# Tuning a minibinder against a Strongyloidea death domain-containing protein

Target, a death domain-containing protein from Strongyloidea (possibly one domain): MTSLDTNLADLSLKTSQLLANCLSSGDLWLKIVDTKRNSIYYMSEDEVERISREANPGESVLRAWGNRGQSVKDLLVRLQALSKHHGPAMDQAQLILSRKFSECGSNIVITQVP

Starting binder: SDDDDDDDDELARALARFFEVLADALEENADDDDAKELIELLRLMAGAASGDEETREKILRLA

This is the structural model for those sequences.
Amino acid sequence: MTSLDTNLADLSLKTSQLLANCLSSGDLWLKIVDTKRNSIYYMSEDEVERISREANPGESVLRAWGNRGQSVKDLLVRLQALSKHHGPAMDQAQLILSRKFSECGSNIVITQVP
Amino acid sequence: SDDDDDDDDELARALARFFEVLADALEENADDDDAKELIELLRLMAGAASGDEETREKILRLA
Repeated sequence: MTSLDTNLADLSLKTSQLLANCLSSGDLWLKIVDTKRNSIYYMSEDEVERISREANPGESVLRAWGNRGQSVKDLLVRLQALSKHHGPAMDQAQLILSRKFSECGSNIVITQVP
Repeated sequence: SDDDDDDDDELARALARFFEVLADALEENADDDDAKELIELLRLMAGAASGDEETREKILRLA
């Protein structure tokens, strides 16, 4: 059972492994973590170093963020922010998502792109 | 700036796969119209991340 509110640690094994593989590909997991301690996507240098030595870093990121209470929605918002290179269409997609998330009170994450 | 081209290709493929995997996972339990709309948007975002111009035009029409 997967929804936007599903905690990242509660994903089914199949879904979790598929998403983890995506995050490990192209070092995507490194691009989505944040070094700023006030970010909900924050990971310390020690965490990043430890995860980088693991066979599937994406799996560790999902587990760590899930253990901190992060959801599928939080991950999607972060990944969409990285896709801003794709021009007006991706800006429109972000606007559609942010309107839905603003009605749920998530506006801080959506209005700030690093 | 030439280094960014290779990174952009890997990033684009990873994002496209992520959006498709997430859409597939949501579709397994999609019971209402809001879930189905999100699934469609995720699949469109995957195509847009891959550079498909037809898909990008579809997203722009969703306004």

The site is mostly helical and hydrophobic. Binder helix 1 lies along target L19, L28, L76 and L79 and reaches the N-terminal loop, while helices 2 and 3 cover target A89, A93 and I96. All structures and binding outcomes here are computed, and none is measured.

Each mutant is built on the incumbent, the best design so far, and compared with it. Swaps are always in the binder.

## A14Q, L26T, N29L

In helix 1, A14 touches target L28, L26 meets target T2 and S3, and N29 meets target M1. Would these swaps disrupt binding?

Result: Yes, predicted binding is severely disrupted. No reliable complex emerges, so no contact identifies the culprit.

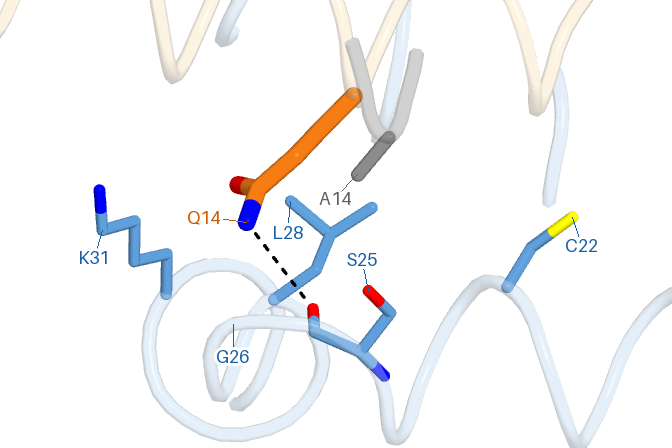
A14Q near target L28 and K31, with the old side chain gray, the new one orange and target residues blue. In every panel, a dashed line is a polar contact in that particular model; the text counts only contacts that most of the models share.

## A14D, D34P, A49N

A14 touches target L28. In helix 2, D34 has no stable partner and A49 grazes target M90. What happens to binding?

Result: Predicted binding hardly changes. D14 still meets target L28, P34 stays free, and N49 brushes target S83, H86 and M90. A salt bridge from binder E28 to target K14 may offset contacts lost by binder E10 and L11.

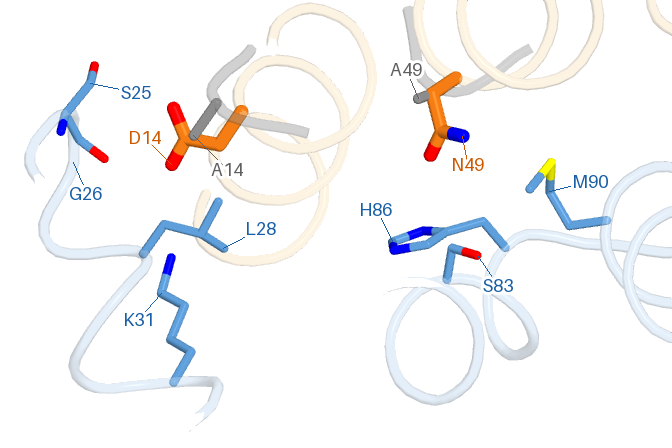
A14D and A49N with target L28, S83, H86 and M90.

## V21P, L22M, L26F, L41N

V21 touches target L18 and L19, L22 target V72 and L76, and L26 the target's N-terminal loop. L41, in helix 2, covers target A93, I96 and L97. Good idea or bad?

Result: Bad idea; predicted binding drops, leaving no dependable pose. Proline may kink helix 1, and asparagine probably suits the hydrophobic patch poorly.

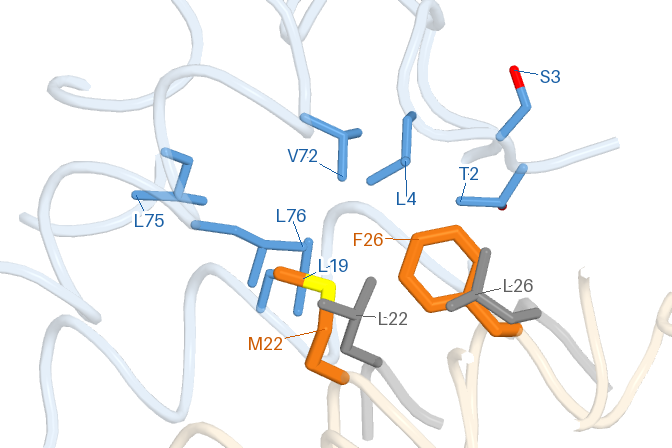
L26F and L22M beside target T2, S3, V72 and L76.

## F18N, I59V

F18 nestles among target L19, C22, L23, L75 and L79. I59, in helix 3, meets target A89, Q92 and A93. Is this a gain-of-affinity pair?

Result: No, predicted affinity falls sharply, and the binder's placement is uncertain. A small polar residue in a greasy pocket is the likelier cause, though I59V is not tested separately.

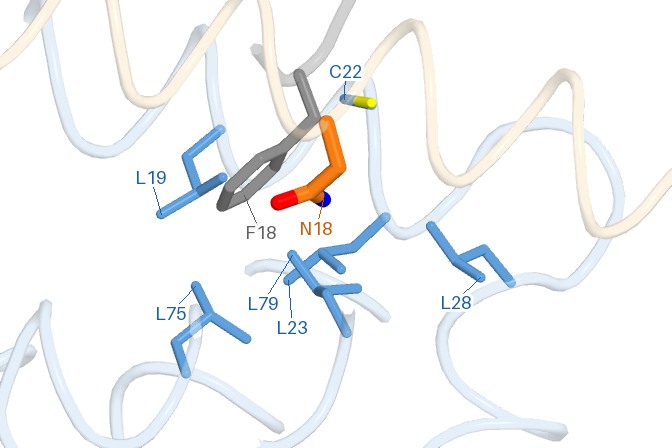
F18N among target L19, C22, L23, L75 and L79.

## R17L, N29W, A63Q

R17 touches target C22, N29 meets target M1, and the terminal A63 grazes target Q92. Do these swaps impair binding?

Result: Yes, predicted binding is badly impaired, with no credible complex to inspect. Tryptophan may be too bulky beside the target's N-terminus.

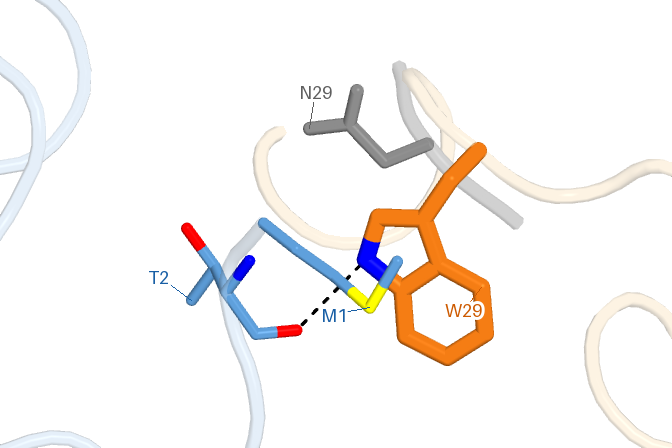
N29W beside target M1 and T2.

## D4Y, L62M

Both positions lie in loops: D4 has no lasting partner, and L62 touches target I96. Does the complex strengthen or weaken?

Result: Neither, in the prediction. Y4 stays free, while M62 keeps target I96, suggesting either hydrophobic side chain serves. New backbone hydrogen bonds from the binder's tail to target Q92 and R99 bring no clear benefit.

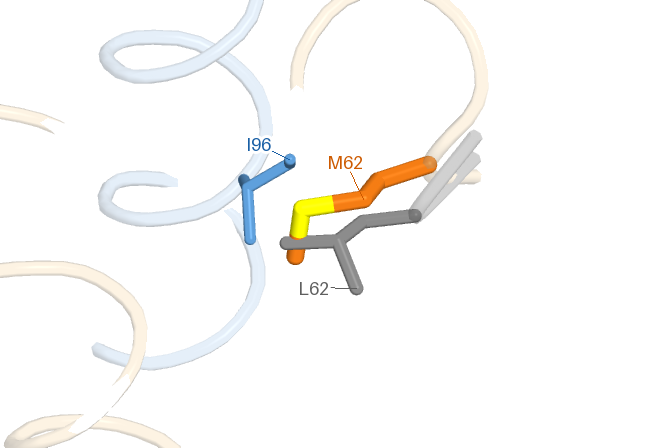
L62M against target I96.

## N29W, M45N, R56I

N29 meets target M1. M45, in helix 2, spans target Q80, M90, A93 and L97, and R56, in helix 3, touches target A89. Would these swaps disrupt binding?

Result: Yes, predicted binding suffers heavily, and no trustworthy pose remains. Asparagine may leave methionine's hydrophobic niche unfilled, but N29W is also shared with an earlier large loss.

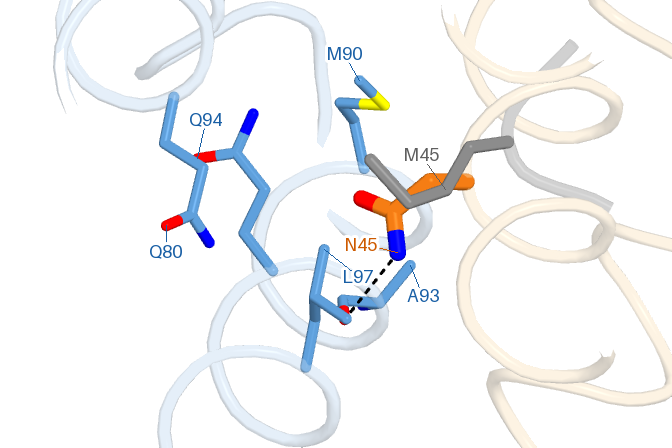
M45N near target Q80, M90, A93 and L97.

## A14D, A16G, L22I

A14 touches target L28, A16 has no regular partner, and L22 meets target V72 and L76. What is the effect on binding?

Result: Essentially none is predicted. D14 keeps target L28, G16 stays free, and I22 keeps target L76 but releases V72. Helix 1 gains some contacts and loses others, perhaps an even trade.

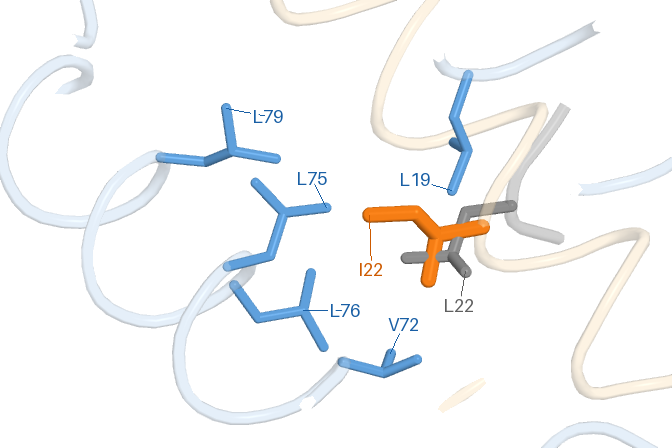
L22I near target V72 and L76.

## F18M, V21I, A49N

F18 occupies the pocket around target L23, V21 touches target L18 and L19, and A49 grazes target M90. Good idea or bad?

Result: Good idea; predicted affinity rises, and this mutant becomes the incumbent. M18 keeps the pocket contacts and adds target L28, I21 keeps its partners, and N49 hydrogen-bonds to target S83. Flexible methionine may fit better than a rigid ring, though no swap is isolated.

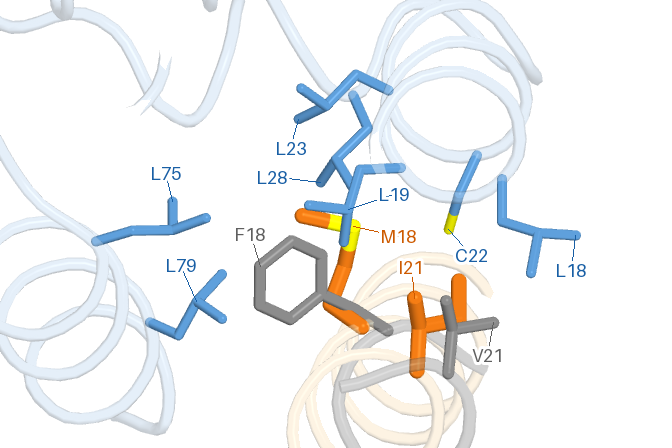
F18M and V21I with target L18, L19, L23 and L28.

## L38E, I59K, L60E

L38, in helix 2, touches target L4. I59 meets target A89, Q92 and A93, and L60 meets target P88 and A89. Do these swaps raise affinity?

Result: No, they reduce predicted affinity. E38 keeps target L4 and reaches K100, but K59 and E60 disengage, as do binder R56 and L62. Charged side chains probably prefer water to this largely nonpolar surface.

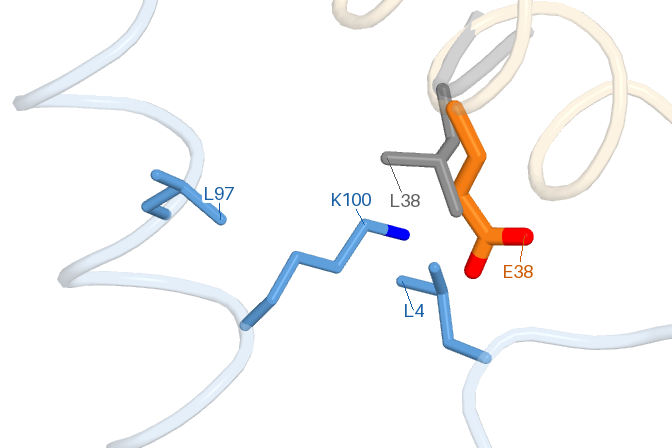
L38E near target L4, L97 and K100.

## I21V, L22Y, L41Y, L42A

I21 touches target L18 and L19, L22 target L19, L75 and L76, L41 the patch around target I96, and L42 target L76. Do these swaps impair binding?

Result: Yes, modelled binding is impaired, and the pose shifts. V21 adds target C22, Y22 hydrogen-bonds to the backbone of target T2, and Y41 to target Q80. However, A42 loses contact, as do binder A25, L26 and N29 with parts of the target's N-terminal loop. The new bonds apparently cannot repay the disturbed packing.

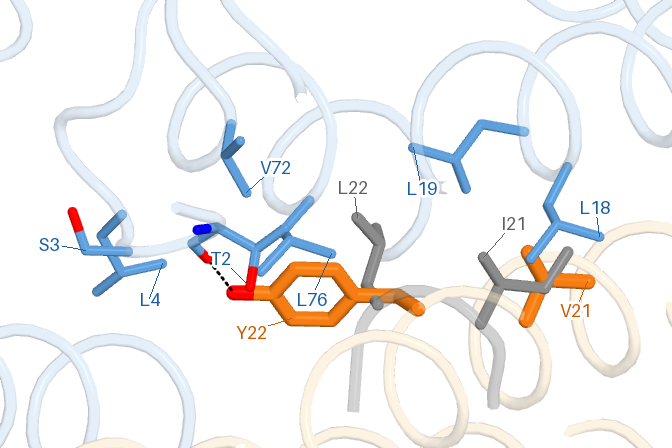
L22Y and I21V near target T2, L18, L19 and L76.

## F19P, I21Y, R56K

F19, in helix 1, touches target L76 and L79, I21 target L18 and L19, and R56 target A89. Stronger complex or weaker?

Result: The predicted complex is far weaker, with no settled arrangement. Proline removes an aromatic contact and probably distorts the helix, and tyrosine may crowd its neighbours.

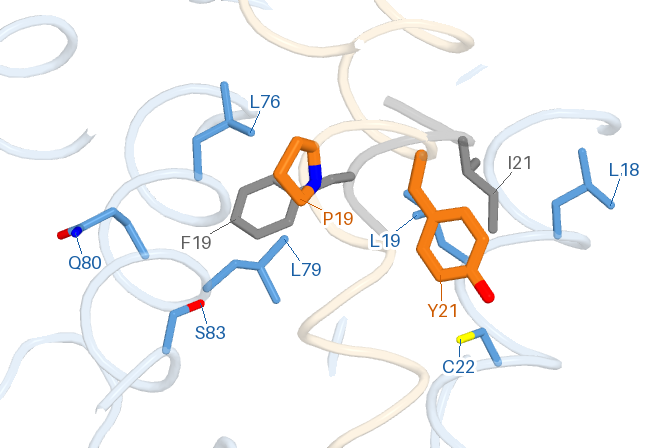
I21Y and F19P, superimposed on the incumbent's pose, near target L18, L19, L76 and L79.

## D4Y, L22I, D34P, R56K

D4 is free, L22 touches target L19, L75 and L76, D34 grazes target K100, and R56 meets target A89. Would these swaps disrupt binding?

Result: No, they enhance predicted binding, and all are carried forward. Y4 stays free, I22 keeps target L75 and L76, P34 brushes target K100, E103 and C104, and K56 keeps target A89. These small contact changes do not explain the gain.

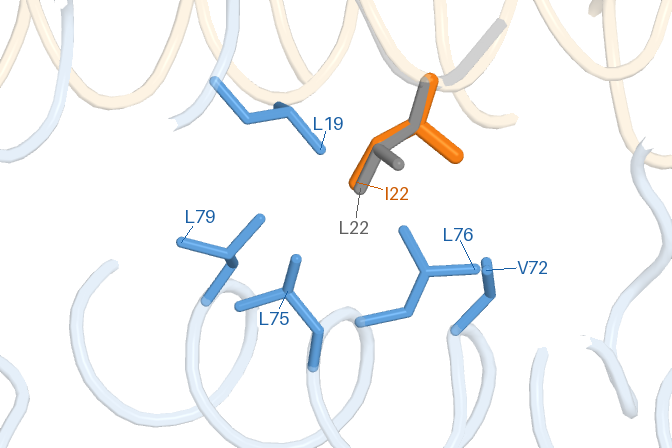
L22I among target L19, L75 and L76.

## A12G, N49G

A12, in helix 1, has no stable partner, while N49 hydrogen-bonds to target S83. How does binding respond?

Result: Predicted binding improves, giving a new incumbent. The hydrogen bond disappears, and G12 and G49 merely graze target H86 and M90, respectively. Binder L11 gains target H86 and binder L15 gains target S83, so smaller residues may let helix 1 settle closer.

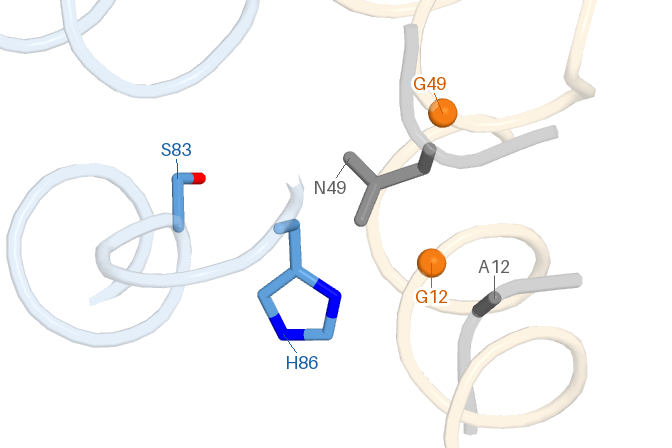
N49G and A12G near target S83 and H86.

## I21Q, L26P, L41V

I21 touches target L18 and L19, L26 target T2 and S3, and L41 target A93, I96, L97 and K100. Good idea or bad?

Result: Bad idea; predicted binding plunges, and the pose is unresolved. Glutamine's polarity, proline's helix strain and valine's shorter reach could each contribute.

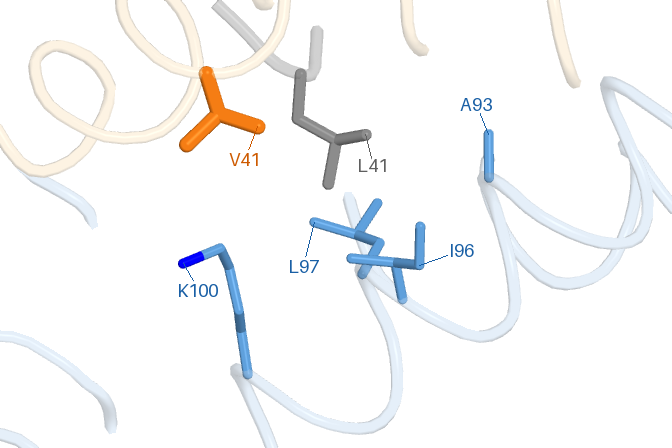
L41V, overlaid on the incumbent's pose, near target A93, I96, L97 and K100.

## D3N, L41F, G49N, A63P

D3, in the opening loop, is free. L41 covers the patch around target I96, G49 grazes target M90, and A63 grazes target Q92. Is this a gain-of-affinity mutant?

Result: Yes, predicted affinity improves, and it becomes the incumbent. N3 stays free, F41 covers target A93, I96 and L97, N49 restores the bond to target S83, and P63 makes a backbone hydrogen bond to target R99. The nonpolar ring plausibly suits its patch, but the credit cannot be divided.

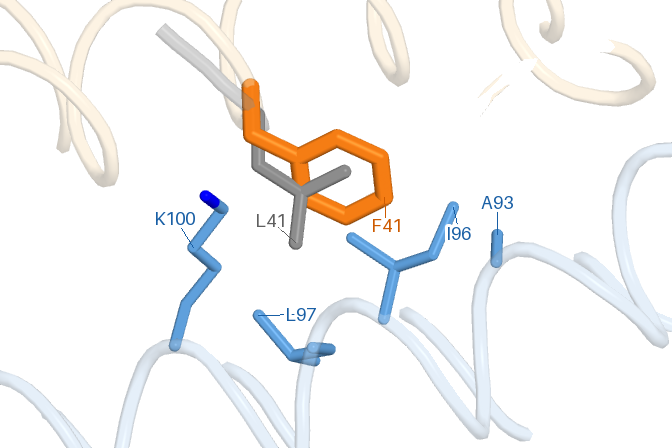
L41F near target A93, I96, L97 and K100.

## What this target wants

The best design overall is this last incumbent: SDNYDDDDDELGRALARMFEIIADALEENADDDPAKELIEFLRLMAGANSGDEETKEKILRLP

It carries D3N, D4Y, A12G, F18M, V21I, L22I, D34P, L41F, A49N, R56K and A63P. Its modelled interface is confident, and its predicted binding far exceeds the starting binder's.

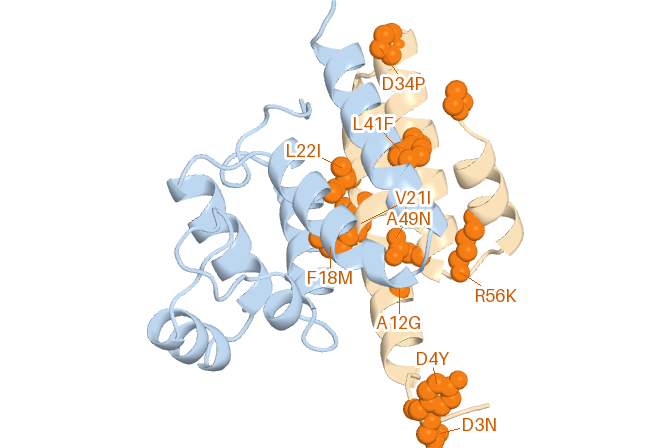
The whole final complex, with the target pale blue, the binder pale orange and side chains that differ from the start as orange spheres.

The predictions favor a hydrophobic face on binder helix 1: M18 in the pocket around target L23, F19 and I22 against target L76, I21 against target L18 and L19, and L26 at the target's N-terminal loop. On helix 2, they favor leucine or phenylalanine at 41, over target A93, I96 and L97, alongside L38, L42 and M45. Nonpolar I59 and L60 cover the surface around target A89.

At the rim, binder E37 keeps its salt bridge to target K100. Position 49 accepts asparagine or glycine, so its hydrogen bond appears optional.

Although swaps always come in groups, the predictions argue against proline within helix 1, tryptophan at 29, and polar, charged or much smaller residues at the hydrophobic contact positions.